The target is a bacterial CRM domain-containing protein.

Target sequence: MMINSKQRAYLRALANPYEPIIQVGKGSLTPAVKASVSEALEARELIKIRVLKNNDQDVKELASALAASVSADLVQTMGRNFILYRPNSEKPVIELPK

Starting nanobody, numbered sequentially along the chain: EVQLVESGGGLVQAGGSLRLFCAASGFTFRFYDMAWLRQAPGKRREWVATITATGFTKYADSVKDRFTISRDNAKNTVSLQMNSLKPEDTAIYFCARGKGQSPGRREDGFDYWGQGTQVTVSS

The predicted pose of the binder on its target:
Amino acid sequence: MMINSKQRAYLRALANPYEPIIQVGKGSLTPAVKASVSEALEARELIKIRVLKNNDQDVKELASALAASVSADLVQTMGRNFILYRPNSEKPVIELPK
Amino acid sequence: EVQLVESGGGLVQAGGSLRLFCAASGFTFRFYDMAWLRQAPGKRREWVATITATGFTKYADSVKDRFTISRDNAKNTVSLQMNSLKPEDTAIYFCARGKGQSPGRREDGFDYWGQGTQVTVSS
């Protein structure tokens, strides 16, 4: 489900101090990368991903494609980093503002 | 199924050292923050230390500079090195898995615990 602008701002602020937990290099959107991103989202709901310098794809396009493939919301793109959000399937922890 | 199994507890003299281990299984360990909590007789569980999925560590003031938390993502283990032990460190020590990002210091920030391992520090 798409997040509204207030929710997006909340998630950006929450994720600001995060360290990237996944790095995406050459080969980009392999099944292994998609599986890792999905598992990380299930564990943490809100993650920062870094696109390594050896990956020459447009970061915004890569981030959008990855978000769609794992049914996540793209919260923000910042240089070579981007933030994805997907609530835990059984027990969400992050409470979004209304 | 998620399992956390603590080991390494025992009886040790004050000023001594002990190393605790936690073996994790049933989940993708590298994506979870992990923690140690402890419970002394007649007291509530108290947070001891956290190690984040990315390796950042935090400690309770009472154990800072004496305890070191570490993790091995290849072996799915968490360790707690305890130095300069005091009688007040006597407790059952529990390994715990964090819920989401930065589970905090309260019991409700963790969704799975092990059975615990007893640490007894004699004077």

All structures and binding effects described here are computed, and none has been measured.

The first mutant, G104D, replaces a glycine in the binder's CDR3 that has no stable contact with the target. The predicted hold on the target is neither tighter nor looser. Asp104 also finds no partner, which probably explains the indifference. The starting nanobody remains the working design, which changes only when a mutant improves on it.

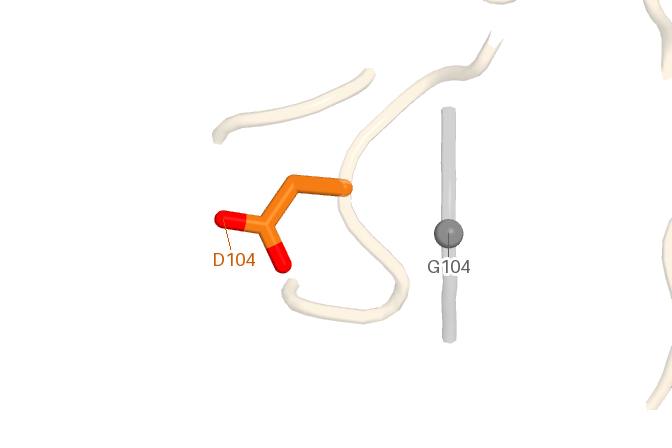
G104D, with the old residue in gray and the new in orange; target residues, blue in the close-ups, are too distant to appear here. Each close-up shows one of several predicted models, with close polar atoms joined by dashes; some don't hold up in repeat predictions, and the text doesn't count them.

F31Y+T54N alters two contact residues. Phe31 in CDR1 lies against the target's Ile21, Ile22, Ser36, Glu39 and Ala40 and hydrogen-bonds through its backbone to Arg44, while Thr54 in CDR2 rests on target Glu19. When both mutations are applied, binding should weaken sharply. The mutant cannot be placed reliably on the target. An added hydroxyl may suit the largely nonpolar patch poorly, but either mutation could be responsible.

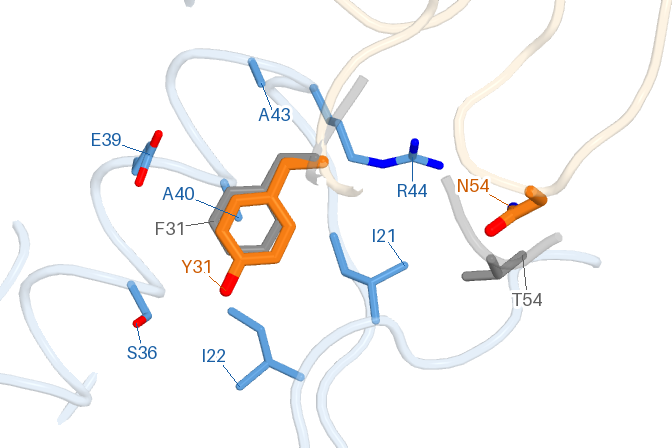
F31Y+T54N, with target residues Ile21, Ile22, Ser36, Glu39, Ala40, Ala43 and Arg44.

Y32M removes the CDR1 ring that sits against target Ala43. The mutation deserves attention because it is predicted to impair binding severely. No dependable model of the complex emerges, though a flexible methionine plausibly cannot reproduce the broad, rigid surface of tyrosine.

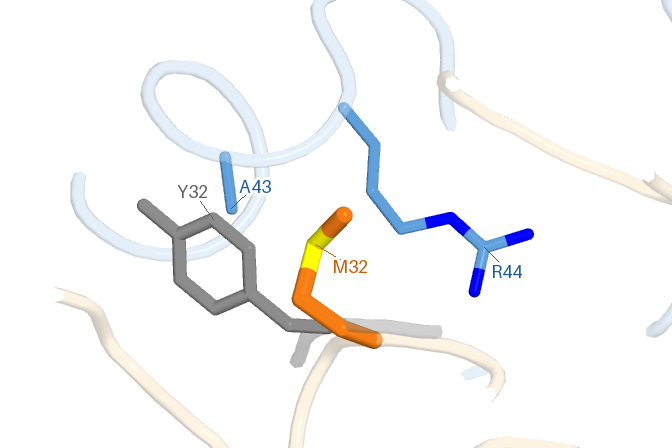
Y32M beside target Ala43 and Arg44.

D108S takes a negative charge from a CDR3 position with no lasting target contact. Adding it to the binder should make binding no different. Ser108 likewise stays out of the interface, so the charge seems to matter little, and the mutation is set aside.

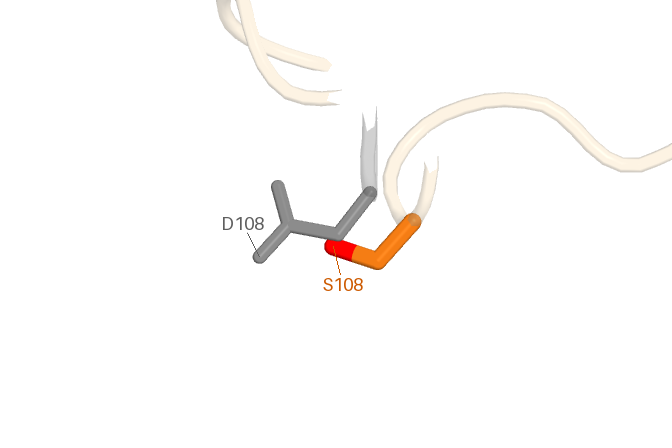
D108S, with no target residue near enough to be shown.

T54K puts a long, positive side chain where threonine meets target Glu19. In the prediction, this mutant behaves as a badly compromised binder, and its bound arrangement is uncertain. Lysine might seem a natural partner for glutamate, but the site may have room only for a compact residue.

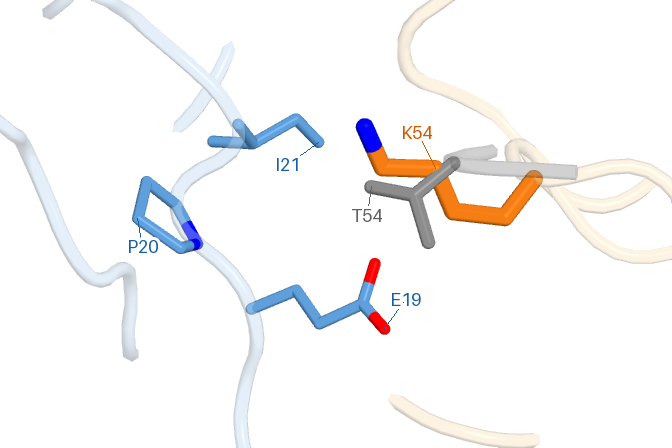
T54K with target Glu19, Pro20 and Ile21.

F31W+G100W enlarges both Phe31, on the patch around target Ile21 and Ala40, and Gly100 in CDR3, which only grazes target Ala43 and Arg44. Applied to the working design, the pair is predicted to disfavor binding. Trp31 keeps the old contacts, reaches target Ala43 and hydrogen-bonds to Glu39, while Trp100 meets target Leu14, Val93 and Ile94. Binder Thr28 gains packing against target Glu39, but binder Thr54 leaves target Glu19. The bulky rings may shift the binder, so that added contacts do not make a better fit.

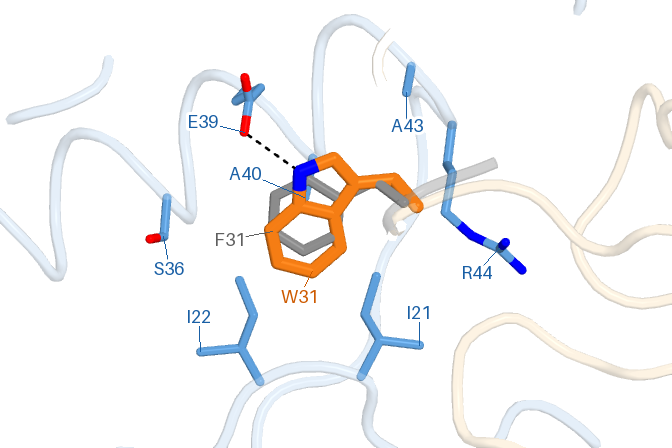
F31W among target Ile21, Ile22, Ser36, Glu39, Ala40, Ala43 and Arg44.

F31V exchanges the phenyl ring on that same patch for a small, branched side chain. The computed hold on the target is far looser. No trustworthy placement is available to inspect, but valine is probably too short to span the surface from target Ile21 and Ile22 to the helix carrying Ala40. Hydrophobicity alone appears insufficient here.

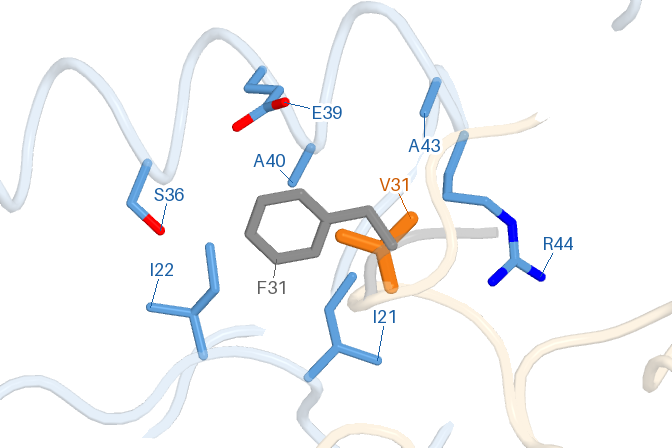
F31V with target Ile21, Ile22, Ser36, Glu39, Ala40, Ala43 and Arg44.

K99R conserves the charge of a CDR3 lysine that just brushes target Val93. With this mutation, binding is expected to strengthen. Arg99 settles against Val93, and since both side chains are positive, the gain likely comes from arginine's longer reach and flat guanidinium group. K99R enters the working design.

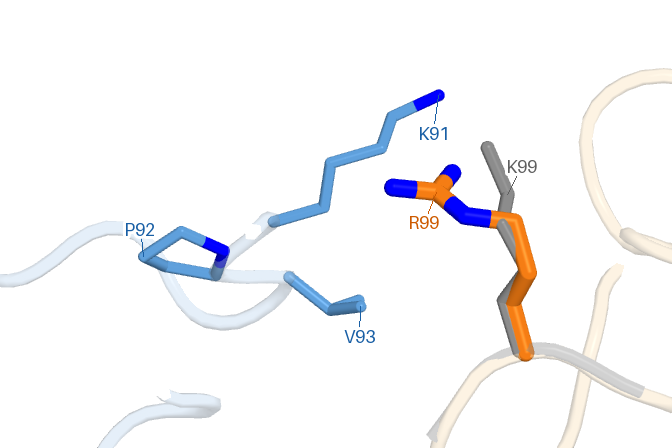
K99R near target Lys91, Pro92 and Val93.

G104D is now tested alongside Arg99, with binder Gly104 still lacking a regular target partner. The repeat is informative because it again leaves predicted binding about where it was. Asp104 forms no stable contact in this background either, and it is not retained.

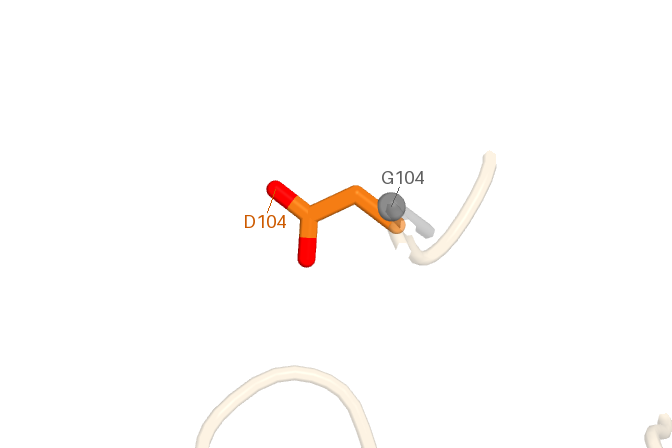
G104D, with no target residue within drawing distance.

Q101Y replaces a CDR3 glutamine that leans on target Tyr18 and hydrogen-bonds to target Arg44. Introducing it should make binding weaker. Tyr101 preserves the packing on Tyr18 but loses the hydrogen bond, which suggests that the glutamine amide supplies a polar interaction the ring cannot replace.

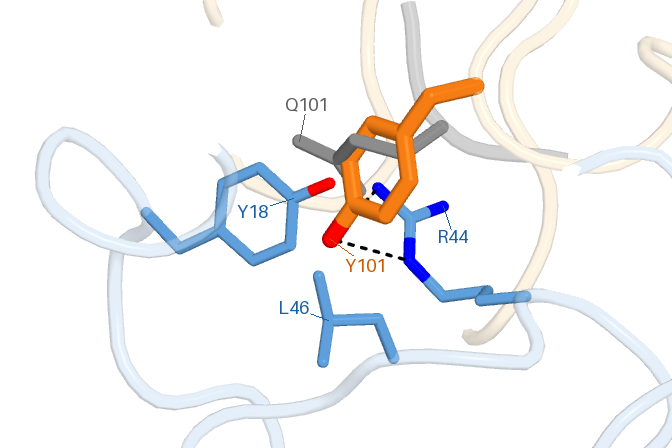
Q101Y with target Tyr18, Arg44 and Leu46.

R30L+Q101Y combines that replacement of Gln101 with a mutation of CDR1 Arg30, which in the working design lightly touches target Ile21 and Ser36. This mutant is modelled as a much poorer binder. Leu30 has no persistent contact, and Tyr101 lies against target Leu14, Tyr18 and Ile94 without bonding to Arg44. The loss exceeds that of Q101Y alone, so R30L appears to add harm, although the faint contacts of Arg30 do not explain why.

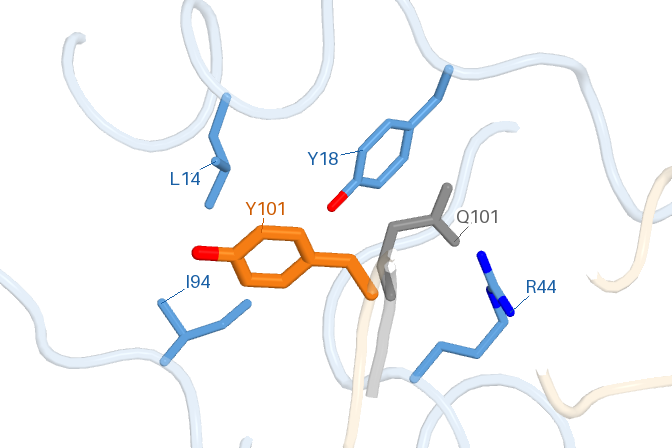
Q101Y with target Leu14, Tyr18, Arg44 and Ile94.

G100K adds a side chain where the binder's glycine skims target Ala43, Arg44 and Val93. In the working design, it is predicted to disfavor binding strongly. Lys100 rests on Val93, but binder Thr54 loses target Glu19, as it did in the mutant containing Trp100. A large residue at position 100 may therefore push the binder out of its preferred seat.

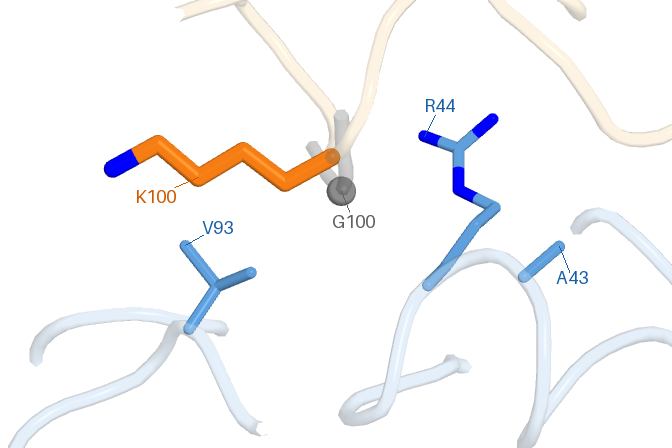
G100K beside target Ala43, Arg44 and Val93.

F31M+R99S replaces both the ring on the patch around target Ile21 and the arginine against target Val93. The effect is a much looser predicted hold. The complex is too uncertain for contacts to be assigned. Both mutations plausibly remove packing surface, and their shares of the loss cannot be separated.

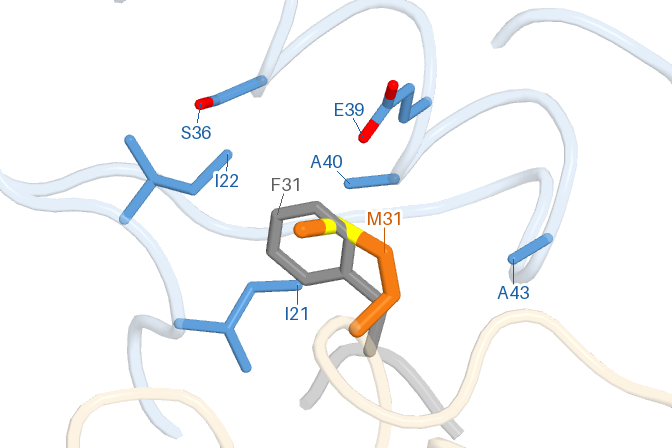
F31M with target Ile21, Ile22, Ser36, Glu39, Ala40 and Ala43.

T28I changes a CDR1 threonine that hydrogen-bonds to target Glu39 in the working design. Once it is applied, binding should weaken greatly. The model offers no reliable bound structure. Isoleucine keeps threonine's branching but lacks its hydroxyl, so a likely cause is the exchange of a hydrogen bond for a nonpolar group beside a carboxylate.

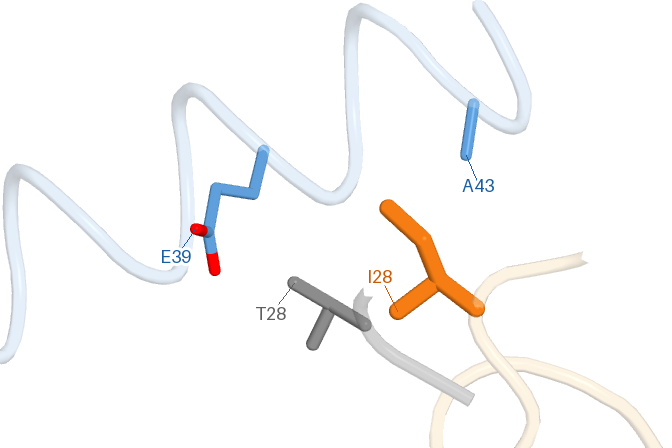
T28I near target Glu39 and Ala43.

F56Y adds a hydroxyl to the CDR2 phenylalanine that lies against target Glu19. It is instructive because it hardly moves predicted binding. Tyr56 keeps the packing and gains a hydrogen bond to Glu19, but such a bond may merely replace those that both groups make with water. The mutation is not carried forward.

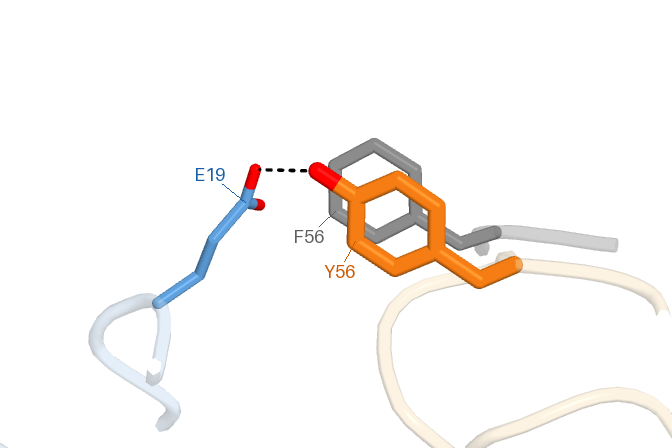
F56Y beside target Glu19.

F56S+D108S removes that ring from target Glu19 and also replaces binder Asp108, which has no settled contact. This mutant behaves in the calculation as an improved binder. Neither serine engages the target consistently, so the contacts leave the gain unexplained. The earlier neutrality of D108S points toward F56S, but that comparison lacked Arg99, and F56S is not tested alone. Both mutations join the working design.

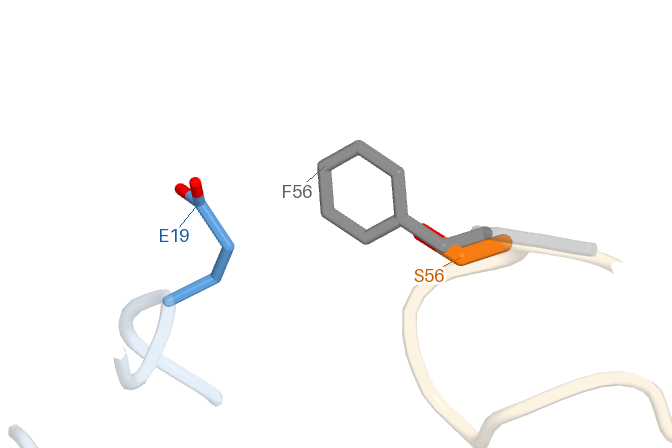
F56S with target Glu19.

F31Y+P103R alters Phe31, still on the patch around target Ile21 and Ala40, and a CDR3 proline with no sustained target contact. Applied to the working design, the pair is expected to disfavor binding. Tyr31 retains the packing and the backbone hydrogen bond to target Arg44, while Arg103 finds no partner, so the contacts reveal no cause. Burial of a hydroxyl or loss of proline's restraint on the loop could each contribute.

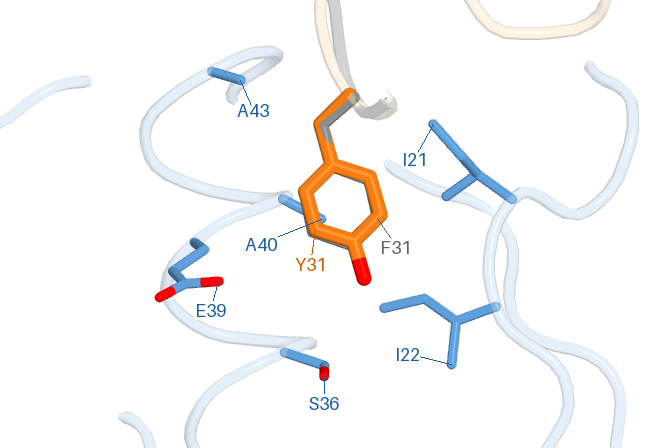
F31Y with target Ile21, Ile22, Ser36, Glu39, Ala40 and Ala43.

G98K replaces a CDR3 glycine that makes no stable contact with the target. Adding it should make binding tighter. Lys98 has no steady partner on the target either, but binder Gln101 gains a hydrogen bond to the backbone of target Arg44, while binder Gly100 loses a backbone-to-backbone bond with target Ala43. The benefit is probably indirect, through a change in the shape or flexibility of the loop. G98K is kept.

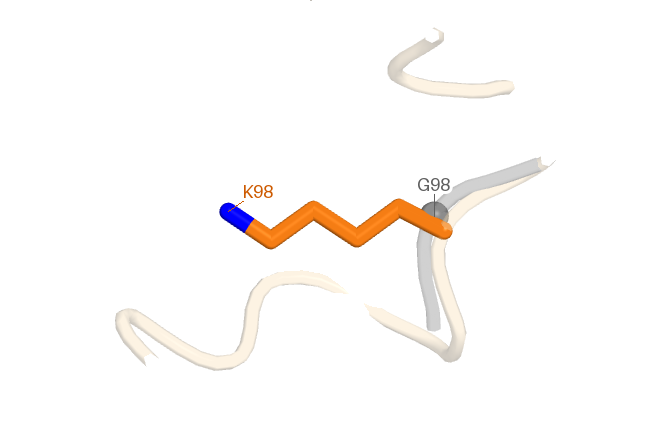
G98K, with no target residue close enough to appear.

The best design of the series carries F56S+G98K+K99R+D108S. It is predicted to bind far better than the starting nanobody, and its interface is modelled with confidence.

Final sequence: EVQLVESGGGLVQAGGSLRLFCAASGFTFRFYDMAWLRQAPGKRREWVATITATGSTKYADSVKDRFTISRDNAKNTVSLQMNSLKPEDTAIYFCARKRGQSPGRRESGFDYWGQGTQVTVSS

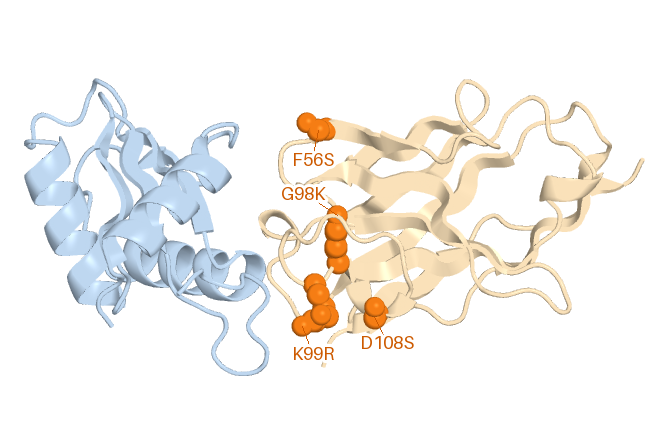
The whole final complex, with the target in pale blue, the binder in pale orange and the side chains that differ from the start as orange spheres.

For this target, the predictions favor an interface carried mainly by CDR1 and CDR3. In CDR1, phenylalanine at position 31 covers the patch formed by target Ile21, Ile22, Ser36, Glu39 and Ala40, and every mutant that replaces it fares worse, although only valine is tested alone. Around it, the binder offers the hydroxyl of Thr28 to target Glu39, the ring of Tyr32 to target Ala43, and a salt bridge from Asp33, which is never varied, to target Arg44. In CDR3, arginine at position 99 provides the reach to meet target Val93. Glutamine at 101 packs against target Tyr18 and Arg44 and hydrogen-bonds to the Arg44 side chain and the backbones of Arg44 and Leu46. In CDR2, a compact threonine at 54 suits target Glu19.

The predictions also favor lysine at binder position 98 and the paired serines at 56 and 108, none of which holds the target directly, and they tolerate aspartate at 104. They argue against bulk at 100, lysine at 54, loss of the rings at 31 and 32, and probably leucine in place of Arg30. They likewise discourage trading the hydrogen-bonding side chains at 28 and 101 for more hydrophobic ones.